The target is a YcxB-like protein domain-containing protein from Leptospirillum, and the sequence used here may be one domain of it.

Target sequence: MEKERYVLIPDKKGALWSGLFHGSALFMSGILSYEYYGQGHPSVLFYVFFFSFWLALFSGYTSVLNNCLLLTPRSLKSVTTTDKSVILEWKNGDADEIVRKLNFQGGRTILGVWGDTVDKRRVQATIRRNSVTKEQFTKLLKELEGIRDSEKSKN

Its site has a largely hydrophobic helical face, including W17, L20, F21, M28, L32 and F49, beside a more polar region formed by the G107 to T109 loop and R128. The binder is a 91-residue minibinder that presents two helices to this site.

Starting binder sequence: SEERLELLADVFISLQYSVQKALFFGPDDDDDDDDDDDDDAEAAIVADFISTLALVLTNPNPKAIRRILEEVQDGRRMTAEEAKKILAEEQ

Folding the sequences together gives this model.
């Protein structure tokens, strides 16, 4: 039984600011790795910032293209809540249903949702606050709380 | 210098952590419906991050950068105006 389906729209403003944040971190990591490389022999901090540069590139891809602009095959298309589960529909046509260990965490700009499917795969989705209306976000949070708390009371 | 480089690295790590905390993990008051637009807050936080980094990166004085680090090493955010004031005081 479906309760409510939330269709996500791109967060263009979020894409801009997330891109600037990740781009700035990428630039700083590059500068610092370059400077630490020249200290006679590479310090531990060179390797820290060298690998941080590549992690910033990956996180920028995830944040901007996947989560904000919703332009990848694994971008989230919609979230559907039922009485006891959460259905994640991806843009590539796949779907995952969280039936156990549902949990979530809200931040200023995102909502993280995760849990296990019936076949015990752990799945995770990130929902930009601006990808839904404020009313939808509040309602989704209350529904997620209800599903999580219902599972906890049943064991 | 090596000292300046270590201070820059510590400031960058601290500022990046404070921004991530403010945007992605910090408390988001559920009762902030009457607050400013969240888009405006995100923009201000990121703009302050970029501006503060630019100010620190272009300042040659390690004492000034150390003062910045002392203010942000616990994960507190810093506005660009606060950073500018501190750097000017350490001329």
């Amino acid at each position: 039984m479906e309760k409510e389906r939330y269709v996500l729209i791109p967060d263009k403003k979020g894409a801009l600011w997330s891109g600037l944040f990740h781009g700035s971190a990428l630039f700083m990591s590059g500068i610092l790795s370059y400077e630490y490389y020249g200290q006679g022999h590479p310090s531990v901090l060179f390797y820290v910032f060298f690998f941080s540069f590549w992690l910033a590139l990956f996180s920028g891809y995830t944040s901007v293209l996947n989560n904000c602009l919703l332009l990848t095959p694994r971008s989230l298309k919609s979230v559907t809540t039922t009485d006891k589960s959460v259905i994640l529909e991806w843009k590539n046509g796949d779907a995952d249903e969280i039936v156990r260990k549902l949990n979530f965490q809200g931040g200023r700009t995102i909502l993280g949702v995760w849990g296990d499917t019936v076949d015990k795969r752990r799945v995770q989705a990130t929902i930009r606050r601006n990808s839904v209306t404020k009313e939808q976000f509040t309602k989704l949070l209350k529904e997620l709380e209800g599903i999580r708390d219902s599972e906890k009371s049943k064991n | 210098s090596e000292e300046r480089l270590e201070l820059l690295a510590d400031v960058f790590i601290s500022l990046q952590y404070s921004v991530q905390k403010a945007l992605f993990f910090g408390p988001d008051d559920d009762d902030d419906d009457d607050d400013d637009d969240d888009d405006d807050a995100e923009a201000a936080i990121v703009a302050d991050f970029i501006s503060t980094l630019a100010l620190v990166l272009t300042n040659p004085n390690p004492k000034a950068i150390r003062r910045i680090l002392e203010e942000v090493q616990d994960g507190r955010r810093m506005t660009a105006e606060e950073a500018k004031k501190i750097l000017a005081e350490e001329q």

All structures and effects described here are computed predictions, plausible but untested by experiment. Substitutions always refer to the binder, and the starting design is the first running best.

With L23->W + A43->W + F49->I, the binder is predicted to be far looser than the running best. Originally, binder L23 on helix 1 hydrogen-bonds through its backbone to target R108 and T109, while on helix 2, binder A43 and F49 rest against target W17 and F21. The variant cannot be placed reliably. Two tryptophans may crowd the interface, though no single cause can be identified.

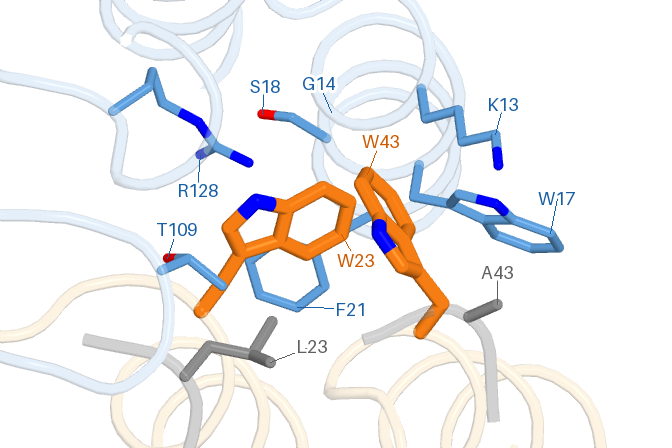
L23->W + A43->W, overlaid on the earlier pose near target W17, F21 and T109, with old side chains gray, new ones orange and target residues blue. These views use one predicted model apiece and draw its polar contacts as dashes; the text follows the consensus of the predictions, so the two can differ.

Predicted affinity after A22->D + L23->F + D39->E stands about level with that of the running best. Binder A22 touches target R108 through a backbone hydrogen bond, and aspartate adds a salt bridge. Binder F23 keeps the backbone pairing with the target loop, while E39 on helix 2 loses the hydrogen bond to target N130. Gains and losses may cancel, and the running best is unchanged.

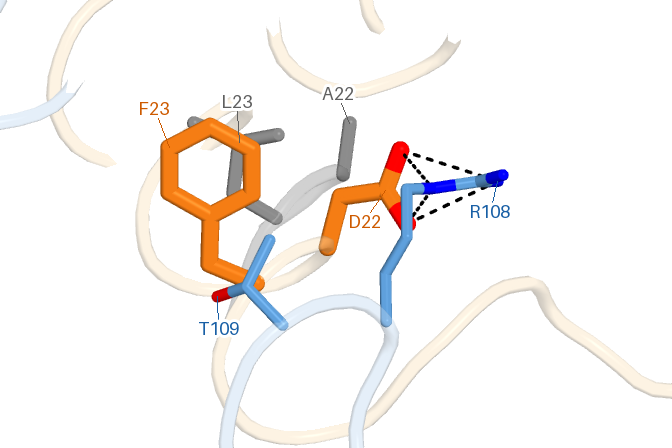
L23->F + A22->D beside target R108 and T109.

The design F12->L + I13->M + E42->N probably binds much more loosely than the running best. On helix 1, binder F12 lies among target A25, M28, L32 and F49, with binder I13 also against target F49. On helix 2, binder E42 forms a salt bridge with target R128. No dependable pose emerges, but a smaller hydrophobic side chain at 12 and a lost charge at 42 are both plausible costs.

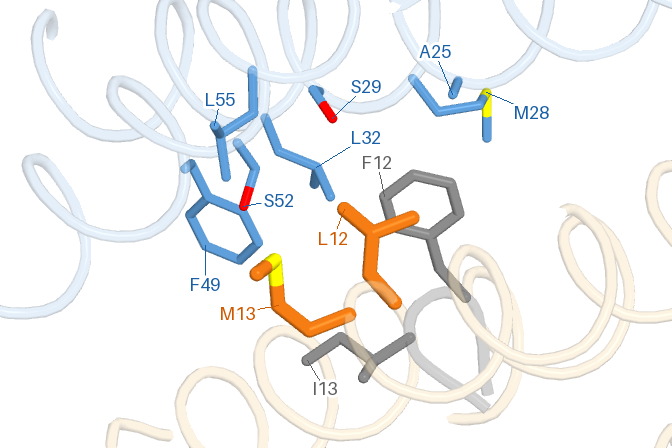
F12->L + I13->M near target A25, M28, L32 and F49.

E2->Q + Q16->H + E42->M likely gives a far looser binder than the running best. Before the change, binder E2 grazes target Q39 and binder Q16 lies against target F21, both from helix 1. Methionine at 42 could pack against target W17 as glutamate does, but cannot form a salt bridge with R128. The pose is too uncertain to show which loss matters.

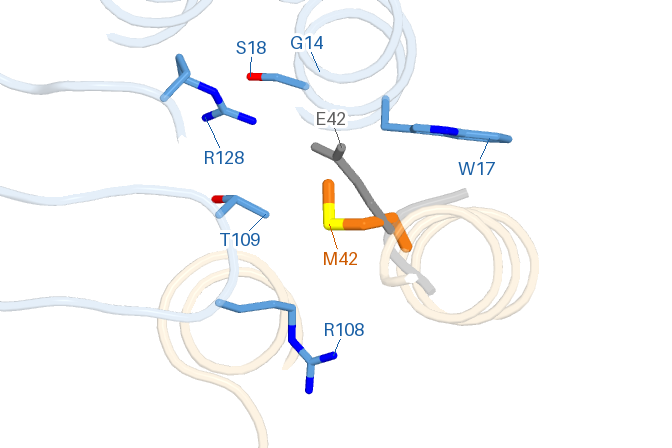
E42->M near target W17, T109 and R128.

After D31->P + D32->E + F49->Y, predicted affinity stands above that of the running best. Binder Y49 keeps the aromatic contact with target F21 and gains a hydrogen bond to target S24, a natural partner for a hydroxyl at the edge of a hydrophobic patch. In the binder loop, where neither aspartate had a steady contact, P31 only brushes target L141 and E32 still has no partner. Tyrosine offers the clearest explanation, although proline may also help by stiffening the loop. All three substitutions pass into the new running best.

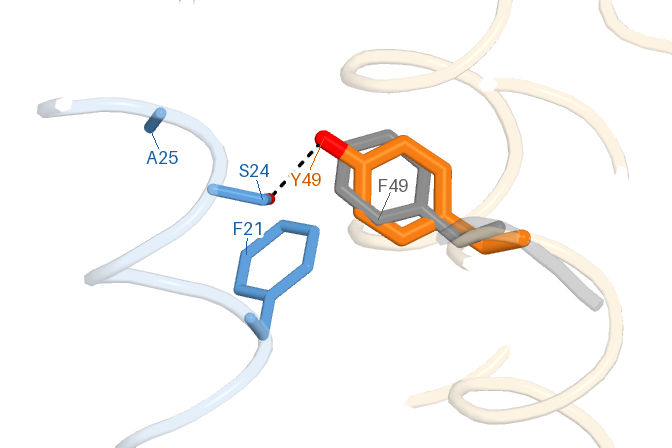
F49->Y beside target F21, S24 and A25.

The design E2->Q + I13->T + Q16->H is probably tighter than the running best. Binder Q2 turns a glancing contact with target Q39 into a hydrogen bond, as suits an amide that can both donate and accept. Binder T13 and H16 keep their positions' contacts with target F49 and F21, respectively, and binder F24 now also reaches F21. These substitutions are carried forward together. Since Q2 and H16 also appeared alongside E42->M, suspicion for that earlier loss falls on the methionine, though the designs differ elsewhere too.

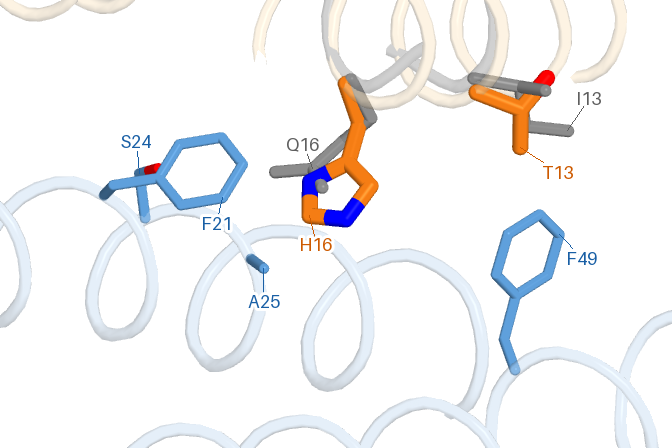
Q16->H + I13->T near target F21, S24, A25 and F49.

With F12->Y + E42->Y + I45->W, binding is expected to be far looser than in the running best. Binder Y12 keeps the same neighbors, but brings a hydroxyl into hydrophobic surroundings. Binder Y42 still meets target W17 but gives up T109 and the R128 salt bridge. On helix 2, binder W45 loses the contact isoleucine made with target R108. The backbone pairing of binder L23 with the target loop also disappears, suggesting that this end of the interface is disturbed.

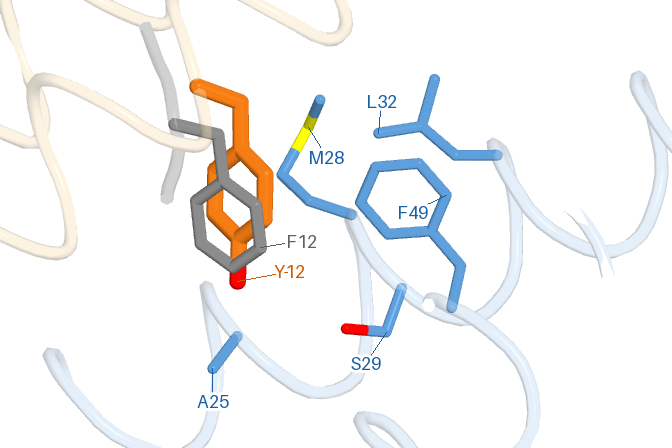
F12->Y among target A25, M28, L32 and F49.

Modelled affinity after V19->T + D36->E + D38->P is roughly level with that of the running best. On helix 1, binder T19 touches target F21 just as the similarly shaped valine did. In the loop, binder E36 exchanges a salt bridge with target K134 for one with R108. Binder D38 had no steady partner, and proline there only skims R108. These positions appear tolerant, but the substitutions are not kept.

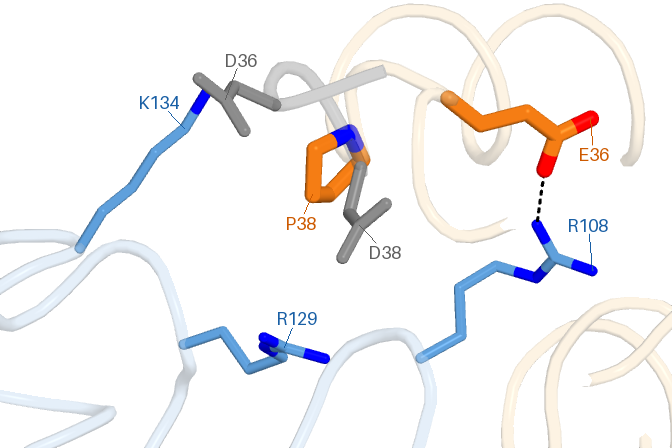
D38->P + D36->E near target R108, R129 and K134.

A22->S + D36->L + D39->K is probably indistinguishable from the running best. Binder S22 still hydrogen-bonds to target R108, whereas L36 and K39 lose the salt bridge to target K134 and the hydrogen bond to N130. Those two contacts seem to contribute little, perhaps because water competes well for polar groups at the edge of an interface. The running best stays.

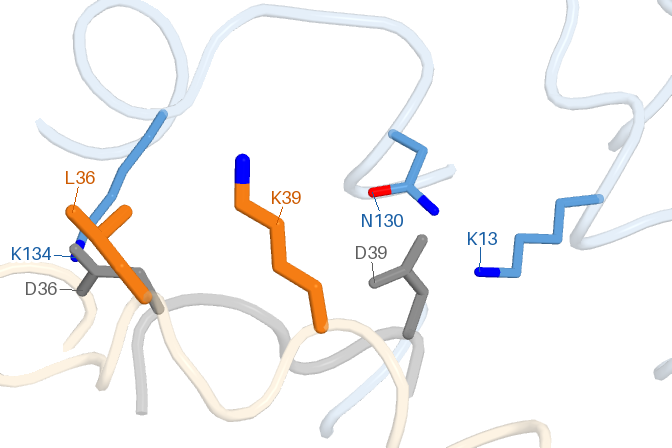
D39->K + D36->L near target K13, N130 and K134.

The binder carrying Q20->I + F24->A + A43->T is likely looser than the running best. Binder I20 on helix 1 makes fuller contact with target F21 than glutamine did, and binder T43 adds a hydrogen bond to target W17. However, binder F24 spanned target F21 and I110, and alanine merely brushes G107. Binder L23 also loses its backbone pairing with target T109. The missing ring may outweigh both gains.

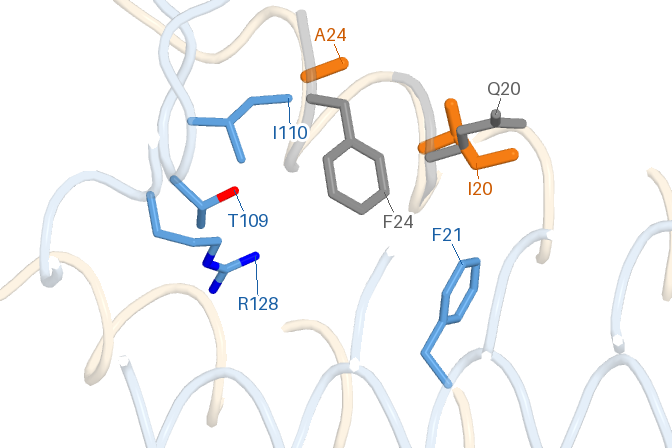
F24->A + Q20->I near target F21, T109 and I110.

Computed affinity after A22->T + V46->A + L53->F falls far below that of the running best. Binder V46 on helix 2 normally touches both target W17 and F21, and alanine could leave a gap between them. Threonine adds a branched side chain beside target R108, while phenylalanine enlarges binder position 53, which only grazed target S24 and M28. Without a reliable pose, these remain possibilities.

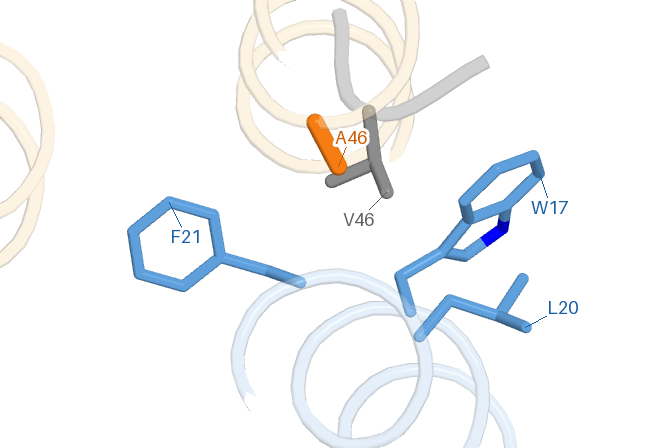
V46->A near target W17, L20 and F21.

The design L23->D + A43->Y + A47->Y probably binds far more loosely than the running best. Binder A43 and A47 sit one helical turn apart against target W17, where two tyrosines may not fit. Aspartate also puts a charge on the binder residue that pairs with the target loop, where hydrophobic phenylalanine was tolerated. The model again finds no convincing placement.

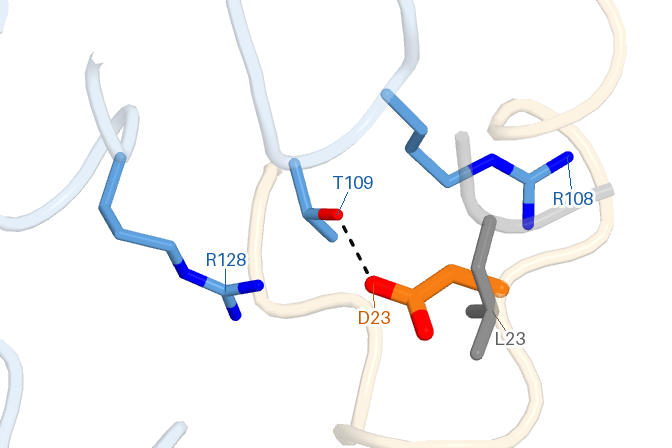
L23->D near target R108, T109 and R128.

With A9->I + A43->F + L57->F, the binder is likely much looser than the running best. On helix 1, binder I9 keeps alanine's contacts with target L32 and F49. On helix 2, binder F43 extends beyond target W17 to L16 and L20, and binder F57 beyond target M28 to L32. Yet binder F12 and T13 lose target F49, and binder Q2 loses its hydrogen bond. The added bulk may wedge helix 1 away from the target.

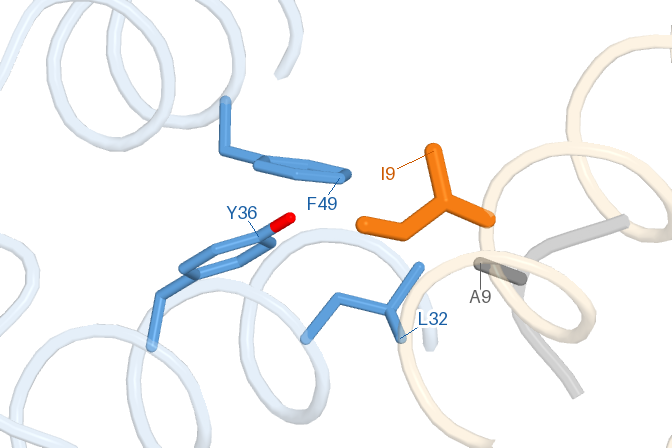
A9->I near target L32, Y36 and F49.

Predicted affinity after F24->S + D40->E + E42->M stands far below that of the running best. Binder S24 keeps target I110 and pairs with the loop backbone, but loses F21. Binder M42 retains only target W17, and position 40 has no steady contact before or after. The pose shifts, moving binder L5 from target E35 and Y36 to V44 and L45. Binder F24 and E42 may therefore help hold the helices in register.

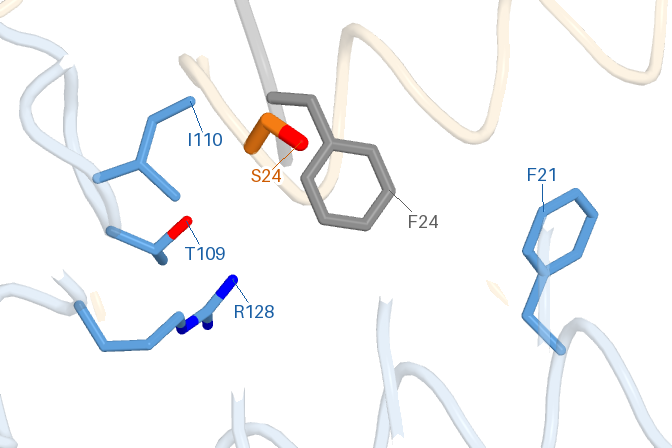
F24->S near target F21, T109 and I110.

A9->K + D38->L + E42->Q is probably far looser than the running best. Binder K9 leaves target L32 and lies against Y36, L45 and F49, bringing charge to a hydrophobic patch. Binder L38 gains contact with target R108. Binder Q42 preserves glutamate's packing, but offers target R128 only a hydrogen bond. Binder L23 again loses its backbone pairing with the loop. Either the added charge at 9 or the lost charge at 42 could be responsible.

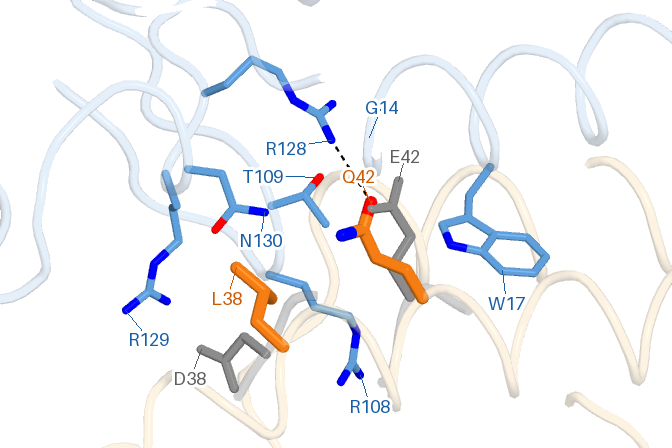
E42->Q + D38->L near target W17, R108, T109 and R128.

The best design overall combines D31->P + D32->E + F49->Y with E2->Q + I13->T + Q16->H. It is predicted to bind more tightly than the starting design, with a confidently modelled interface.

Final binder sequence: SQERLELLADVFTSLHYSVQKALFFGPDDDPEDDDDDDDDAEAAIVADYISTLALVLTNPNPKAIRRILEEVQDGRRMTAEEAKKILAEEQ

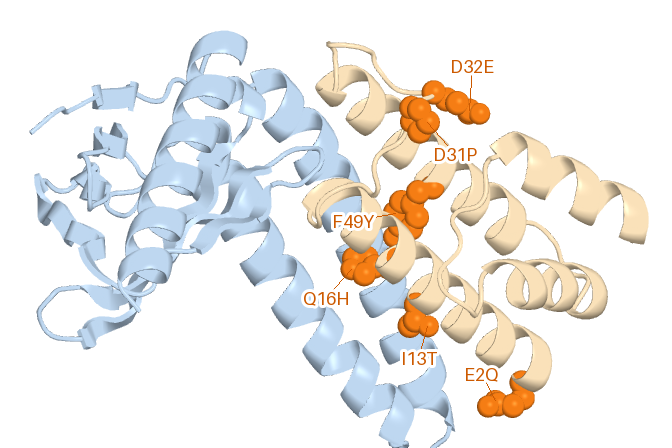
The whole final complex, with the target pale blue, the binder pale orange and side chains that differ from the start shown as orange spheres.

For this target, the predictions favor close hydrophobic packing supported by a few polar contacts, although no substitution was tested alone. Binder helix 1 needs a small residue at 9 and phenylalanine at 12 against target L32 and F49, a hydrophobic residue such as leucine at 23 with its backbone paired to target R108 and T109, and phenylalanine at 24 across target F21 and I110. Helix 2 appears best served by alanine at 43 and 47 against target W17, valine at 46 against W17 and F21, and glutamate at 42 facing R128.

The predicted gains come with binder Y49 near target S24, Q2 near target Q39, H16 on target F21 and T13 on target F49, together with P31 and E32 in the binder loop. Binder positions 36 and 39 appear forgiving. The predictions advise against added bulk at 9, 43 or 47, trimming 24 or 46, and above all replacing E42, since every design that does so is predicted to bind far more weakly.